# Nanobody design review: a Tim44-like domain from Actinoplanes

A tryptophan on a strand marks this site on the target, a Tim44-like domain-containing protein from Actinoplanes. Beside it lies a helical surface that mixes hydrophobic and acidic side chains.

Target sequence: MLVSLYDDATEIKRTDPNIVLVEFLGAYLTDRDDQEAELYSCKAGVEFSQLREFRDEVKRVEVNYSVGIVVAWKNLSIQVLGNRATARVDIVRTISGGGEETFDPWKFEMSDEDGWRVCSADPA

Starting nanobody (VHH): QLQLVESGGGLVQAGGSMRLSCAASRNIIGYLIGWHRQAPGKQRELVAKIWLGETNYADSVKGRFTISRDNTKNTVYLQMNSLKVEDTAVYYCAALNNFGEVLYWGQGTQVTVSS

Folding the sequences together gives this model.
């Protein structure tokens, strides 16, 4: 019997909501990669319109002022209730090379849909 | 998923210097990254961490070790100076949450300090 090494190498593991949220944040905000972020998103009923506007505003500032903006996060806290979870996280913006940091508190709703996924993001 | 690979370990004489590298499989600029170590017979301990430009160090390494980051290479470094025999350990790169919980571990790199 062959060992299923292929499944382990290609399977996205969604058992820990902290890891799923961090993967979503990395894909959506750092890489700005919608396809990668979709891998960690709910299958239906997603609401990312406000997070998209946040990301679009970052892009507008970068273009208008010819600067790079670093997006990071801290103070991640997740409360799980059954197959739902609410996460709170401060999303941080700063200009590349340093400067004053802007902290924006955000709330993420997550669902366990055969593994944890991010369903919505709203300013907290 | 994020993968972290350590390199740069080896044998060094006490008083010497060594730089460890942690190469990430993706851009890690938004992540809290730490170096941990595990000496023989001991529990793994946090040595240094970096988030953006903010750094923190364990008391046992302050003034001797420096954590830094090169975002163009997706790499975090640990510069270790004035090495002591008690610094002998396997050193691990990790991505952390804000409560010190490790989300991702690297495979580790051995550092051996001889007297």
């Amino acid at each position: 019997m062959l060992v299923s090494l292929y499944d382990d190498a290609t399977e996205i593991k969604r058992t820990d909501p902290n890891i799923v949220l961090v993967e979503f944040l990395g894909a959506y905000l750092t890489d700005r990669d919608d396809q990668e972020a979709e891998l960690y998103s709910c299958k239906a009923g997603v609401e990312f319109s406000q997070l998209r506007e946040f990301r679009d505003e970052v892009k507008r500032v970068e273009v208008n002022y010819s600067v790079g903006i670093v997006v990071a996060w801290k103070n991640l806290s997740i409360q799980v209730l059954g197959n739902r979870a609410t996460a709170r996280v401060d999303i941080v913006r700063t200009i590349s090379g340093g400067g004053e940091e802007t902290f924006d508190p955000w709330k993420f709703e997550m669902s366990d849909e055969d593994g944890w996924r991010v369903c919505s993001a709203d300013p907290a | 998923q994020l993968q972290l690979v350590e390199s740069g370990g080896g044998l060094v004489q006490a008083g010497g210097s060594m730089r460890l590298s942690c190469a990430a499989s993706r851009n890690i600029i938004g992540y809290l990254i730490g170096w941990h170590r595990q000496a023989p017979g001991k529990q793994r301990e946090l040595v240094a961490k970096i988030w953006l430009g903010e750094t923190n160090y364990a008391d046992s390494v302050k003034g001797r070790f420096t954590i830094s980051r090169d975002n163009t290479k997706n790499t975090v470094y640990l510069q270790m100076n004035s090495l002591k025999v008690e610094d002998t350990a396997v050193y691990y790169c990790a991505a952390l949450n804000n409560f010190g919980e490790v989300l991702y571990w690297g495979q580790g790199t051995q550092v051996t300090v001889s007297s």

All structures and binding effects here were computed, and however plausible, none was measured. Numbering runs sequentially along each chain rather than by an antibody scheme.

In the starting model, the binder's Tyr31 and Trp51 both rested against that tryptophan, target Trp73, while binder Gln1, Leu2, Arg26 and Tyr104 gathered around target Glu23. At each step a script edited the baseline, the best design up to that point. All edits were in the binder.

## The CDR2 margin and the CDR1 contacts

Step 1 made Gly53→Asp, at a CDR2 position with no lasting target contact. Predicted affinity was essentially unchanged, and the edit was dropped. The aspartate found no partner either.

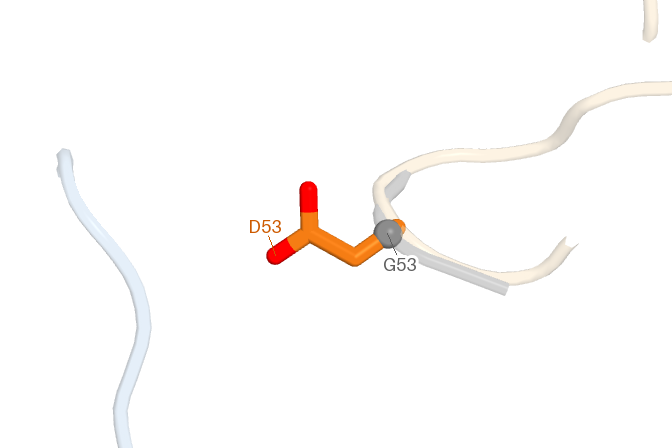
Gly53→Asp, with the old residue gray and the new one orange; target residues, blue in close-ups, are too distant to appear here. Only one of the repeated predictions is pictured each time, with dashes for its possible hydrogen bonds; the text goes by what most predictions agree on, which may be fewer bonds.

Step 2 tried Arg26→Gln in CDR1, where the arginine formed salt bridges with target Glu23 and Glu36. The modelled interaction became far weaker, and the binder could not be placed reliably. This baseline may have depended on those charge pairs to hold its position.

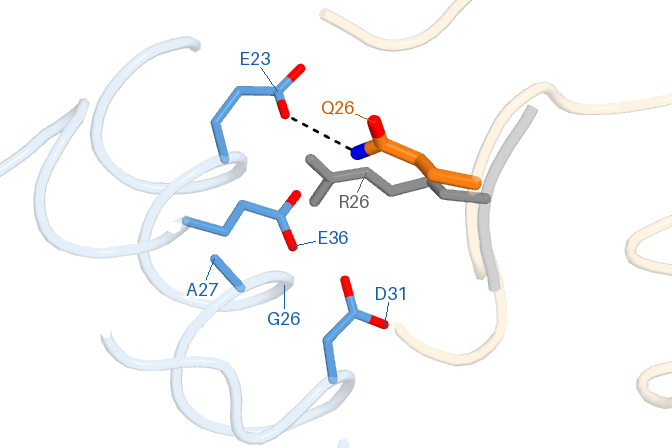
Arg26→Gln beside target Glu23, Asp31 and Glu36.

In step 3, Asn27→Ile replaced a side chain that lay against target Thr30. Predicted affinity was far lower, with no dependable pose. Target Asp31 is nearby, so a polar amide probably suits this spot better than a branched hydrocarbon.

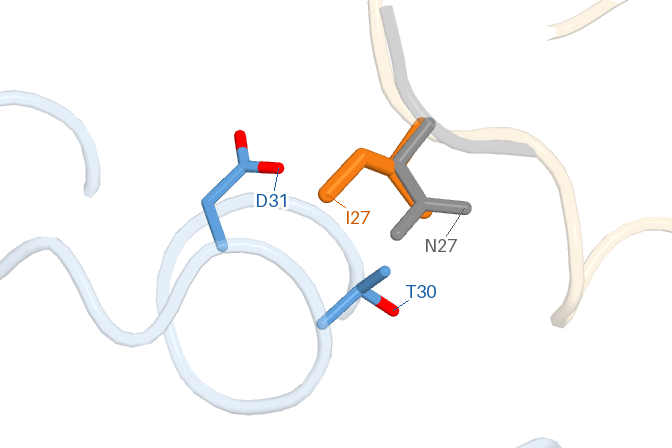
Asn27→Ile with target Thr30 and Asp31.

Step 4 paired Arg26→Tyr, at the salt-bridging position, with Gly30→Asn, where the glycine only grazed target Val71, Ala72 and Trp73. The result was a much weaker modelled interaction and an unresolved pose, so the starting design remained the baseline. Lost charge, crowding against the strand, or both could have been responsible.

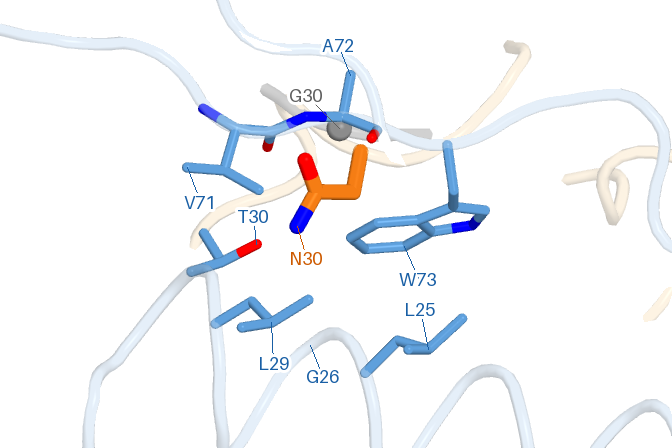
Gly30→Asn, overlaid on the baseline pose, near target Thr30, Val71, Ala72 and Trp73.

## The Trp73 strand and the loop beyond it

Step 5 combined Gly53→Asp, at the noncontacting CDR2 position, with Asn98→Asp in CDR3. The asparagine had touched target Asn75 and hydrogen-bonded to the backbone of Leu76. Predicted affinity was higher, and both edits entered the baseline.

Asp98 lay against target Lys74 and Asn75 and bonded to the backbones of Asn75 and Leu76, while Asp53 stayed clear of the target. A carboxylate accepts hydrogen bonds well from backbone NH groups, which plausibly helped, but this step alone could not divide the credit.

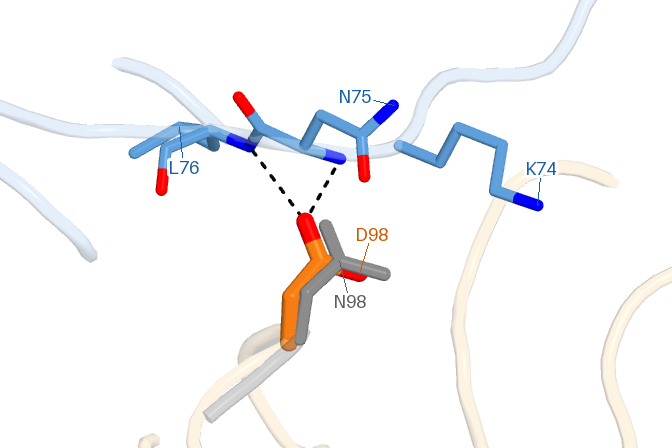
Asn98→Asp with target Lys74, Asn75 and Leu76.

Step 6 made Arg26→Gly, Ile29→Gln and Trp51→Val. Arg26 had been paired with target Glu23, Asp31 and Glu36, and Ile29 had touched target Thr30 and Val70. Trp51 had covered target Ala72, Trp73, Lys74 and Val92 and hydrogen-bonded to the Trp73 backbone. The modelled interaction weakened sharply, leaving no credible pose. Valine can supply neither an indole's broad face nor its hydrogen bond, a likely cost, although the other edits also removed contacting side chains.

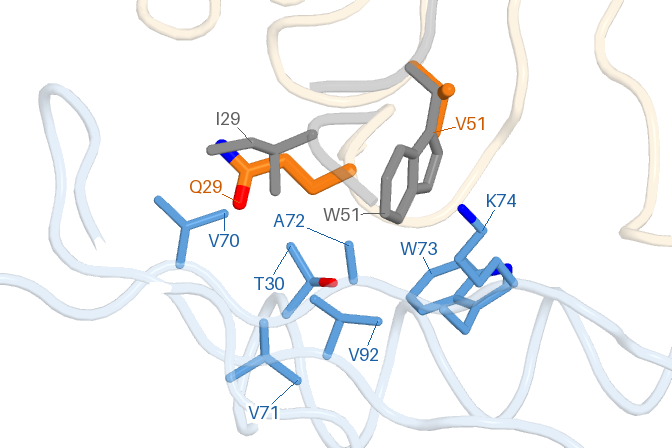
Trp51→Val and Ile29→Gln, overlaid on the baseline pose, with target Thr30, Val70 through Lys74, and Val92.

## The helical face and its borders

Step 7 brought together Arg26→Gln, Asp53→Gly and Leu103→Tyr. The arginine had held its salt bridges, the aspartate had no partner, and the CDR3 leucine had rested on target Ile19 and Val22. The modelled interaction grew stronger, and all three edits were carried forward.

Tyr103 kept the leucine's contacts and also reached target Asn18, and Gln26 hydrogen-bonded to target Glu23. Binder Asn27 exchanged its contact with target Thr30 for a hydrogen bond to Asp31, while binder Asp98 lost its bond to target Leu76. The ring's wider coverage may have helped, though it was not tested alone. Unlike in step 2, the arginine proved dispensable in this setting.

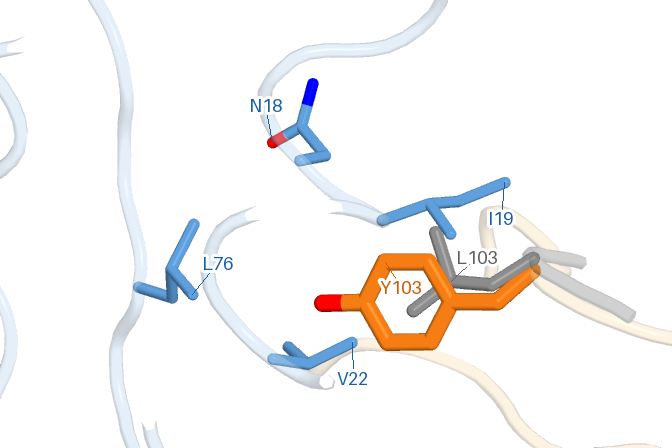
Leu103→Tyr among target Asn18, Ile19, Val22 and Leu76.

Step 8 introduced Tyr31→Asn, Asp98→Leu and Tyr103→Met. Tyr31 had spanned target Val22 and Trp73, Asp98 had bonded to the target's Asn75 backbone, and Tyr103 had covered target Asn18, Ile19 and Val22. Predicted affinity fell steeply, and no reliable complex emerged. Losing two rings and a hydrogen-bond acceptor together probably removed too much support.

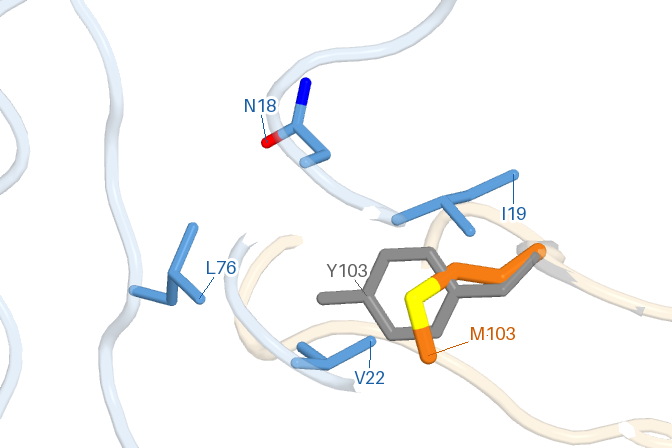
Tyr103→Met, overlaid on the baseline pose, with target Asn18, Ile19, Val22 and Leu76.

Step 9 made Gln26→Arg, Glu54→Ser and Phe99→Pro. Gln26 had bonded to target Glu23, Glu54 had formed a salt bridge with target Lys74 while sitting near the like-charged Glu101, and Phe99 had brushed target Leu76. Predicted affinity came out far lower.

Arg26 regained its salt bridges and touched target Gly26, but neither Ser54 nor Pro99 held a contact. Among other shifts, binder Asn97 gained a bond to target Asn18, Tyr103 lost contact with that residue, and binder Asn27 moved from target Asp31 back to Thr30. The missing Lys74 pairing or a proline-distorted CDR3 may have outweighed the gains.

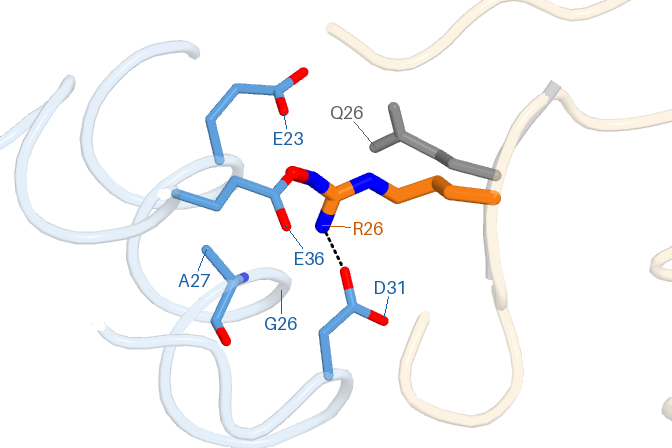
Gln26→Arg with target Glu23, Gly26, Asp31 and Glu36.

In step 10 the edits were Gly30→Tyr, Glu54→Lys and Tyr103→Leu. The glycine had skimmed target Thr30 and the Trp73 strand, the glutamate had paired with target Lys74, and the tyrosine had covered the patch around target Ile19. The modelled interaction was far weaker, with the binder's placement uncertain. A ring may not fit at position 30, and Lys54 could repel target Lys74.

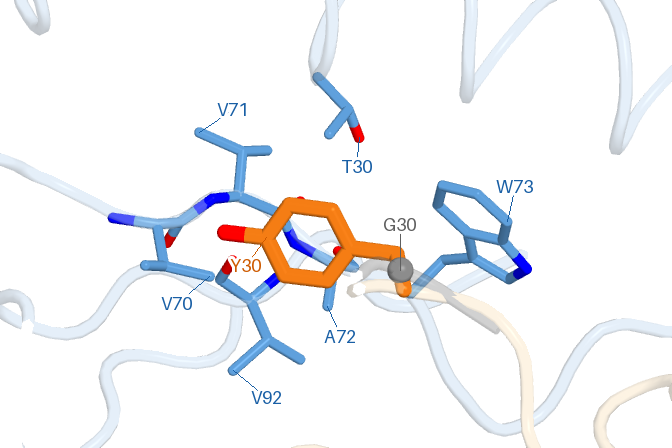
Gly30→Tyr, overlaid on the baseline pose, near target Thr30, Val70 through Trp73, and Val92.

Step 11 tested Asn27→Leu alone, replacing the amide bonded to target Asp31. Predicted affinity dropped a long way, leaving the step 7 baseline in place. Leu27 settled against target Thr30, which binder Ile29 no longer touched, and binder Gln1 lost its packing against target Ile12 and Glu23. Together with step 3, this suggested that hydrophobic contact is a poor substitute for a polar group here.

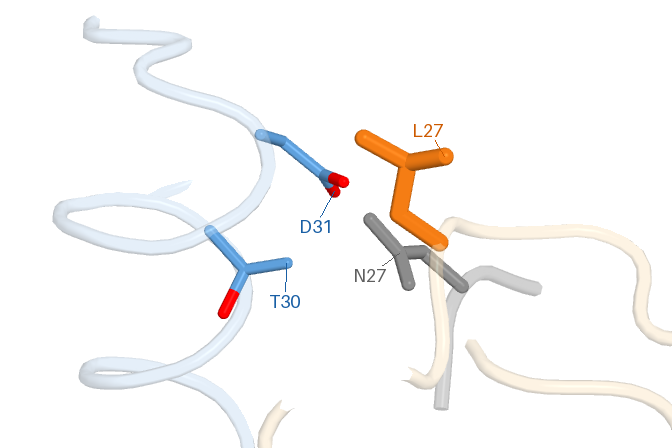
Asn27→Leu beside target Thr30 and Asp31.

## Position 53 and the aromatic contacts

Step 12 applied Gly53→Asp to that baseline, where the glycine still had no steady partner. Predicted affinity rose, and the edit was kept. Asp53 made no lasting contact, so the contacts do not explain the gain, or why the same edit was neutral in step 1.

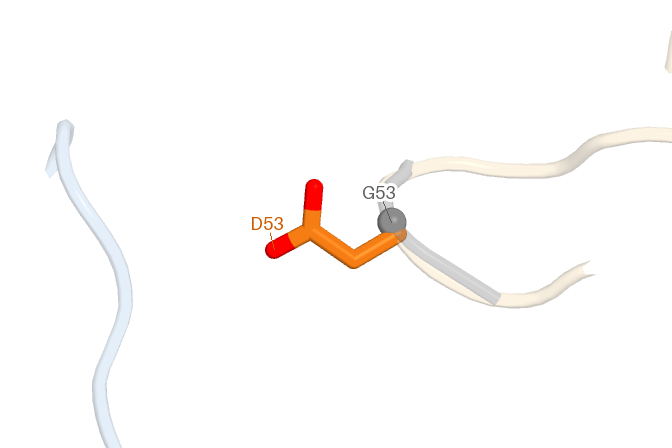
Gly53→Asp, with no target residue near enough to draw.

Step 13 made Tyr31→Ala, Asp98→Phe and Tyr103→Arg. On the target, the first had touched Val22 and Trp73, the second the Asn75 backbone, and the third Asn18, Ile19 and Val22. A far weaker modelled interaction followed, without a trustworthy pose. As in step 8, lost aromatic packing and lost hydrogen bonding were plausible but inseparable causes.

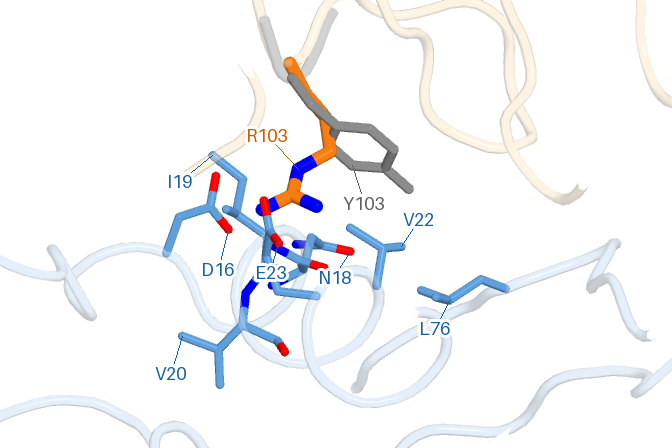
Tyr103→Arg, overlaid on the baseline pose, near target Asp16, Asn18, Ile19, Val22 and Glu23.

Step 14 joined Asn27→Leu with Trp51→Val. The asparagine had bonded to target Asp31, and the tryptophan's strand contacts by then included target Phe103. Predicted affinity was much lower, and the pose was undetermined. Because Leu27 had been costly alone, the valine's share remained unknown.

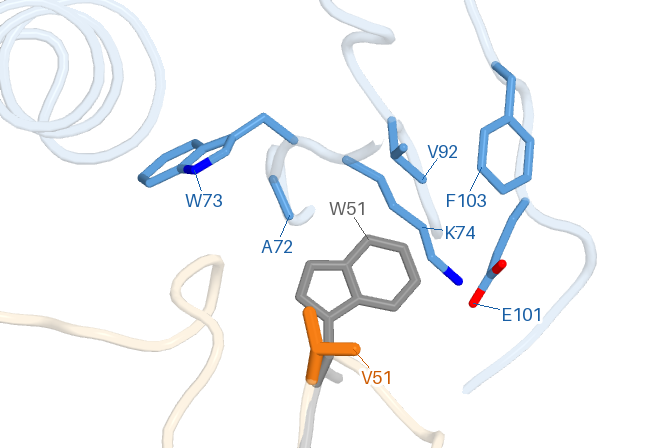
Trp51→Val, overlaid on the baseline pose, with target Ala72, Trp73, Lys74, Val92 and Phe103.

## Around target Lys74 and Asn75

Step 15 tried Gly30→Lys, Glu54→Asp and Tyr103→Lys. These positions had respectively grazed the target's Trp73 strand, paired with its Lys74 and covered its Ile19 patch. The modelled interaction weakened greatly, and no clear arrangement was found. The lysines may have crowded the strand and put charge on a hydrophobic surface, while the shorter acid may have fallen short of Lys74.

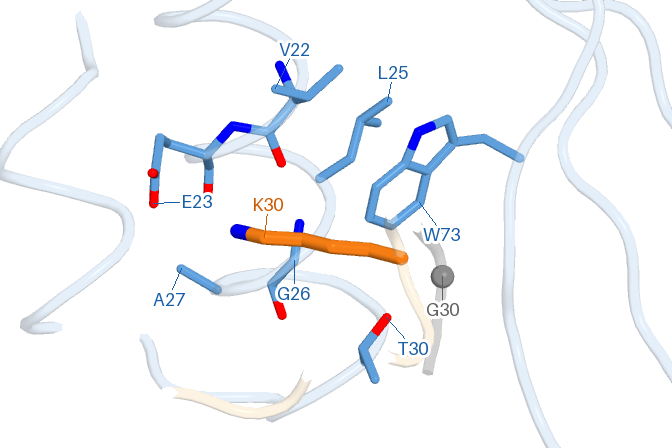
Gly30→Lys, overlaid on the baseline pose, near target Val22, Glu23, Thr30 and Trp73.

Step 16 made Asp53→Gly and Asp98→Asn. Only Asp98 had a steady contact, its bond to the target's Asn75 backbone. Predicted affinity was far lower, with no convincing pose. This variant differed from the step 7 design only at position 98, which points to the carboxylate as important. It may anchor the binder once Arg26 is gone, which would also fit step 2.

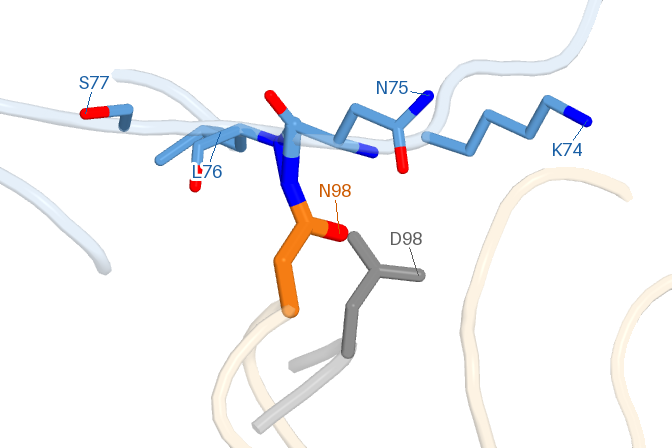
Asp98→Asn with target Lys74, Asn75, Leu76 and Ser77.

## The whole interface

The best design came from step 12 and carried Arg26→Gln, Gly53→Asp, Asn98→Asp and Leu103→Tyr. Its predicted affinity was far higher than the starting design's, and its interface was modelled with confidence.

Final nanobody: QLQLVESGGGLVQAGGSMRLSCAASQNIIGYLIGWHRQAPGKQRELVAKIWLDETNYADSVKGRFTISRDNTKNTVYLQMNSLKVEDTAVYYCAALNDFGEVYYWGQGTQVTVSS

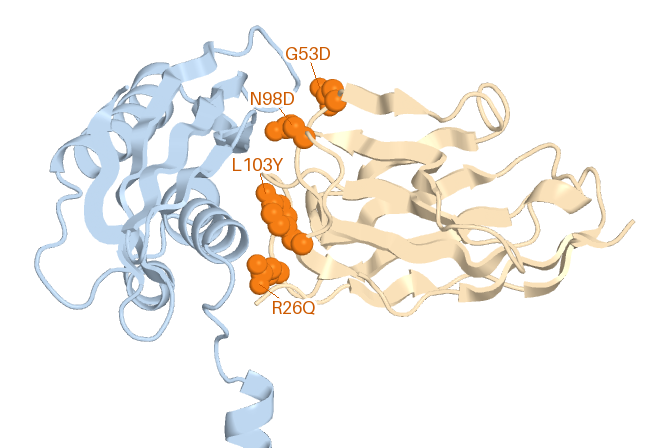
The final complex, with the target pale blue, the binder pale orange and the side chains that differ from the start as orange spheres.

The predictions favor aromatic binder side chains across the strand and helix: Trp51 over target Ala72 through Lys74, Tyr31 between target Val22 and Trp73, and Tyr103 and Tyr104 around target Ile19. That preference rests on contacts and combined edits, since none was changed alone and Tyr104 was never changed.

Around these rings, they favor specific polar partners: Asp98 at the target's Asn75 backbone, Asn27 at its Asp31, Glu54 at its Lys74, and Gln26 at its Glu23, with Gln26 tolerated only in designs carrying Asp98. Asp53 helped in one background without a steady contact.

They argue against hydrophobic replacements at position 27 and giving up the acid at 98. Less certainly, because these edits always had company, they also disfavor bulk at position 30, loss of the tryptophan at 51, proline at 99, and positive charge at 54 or 103.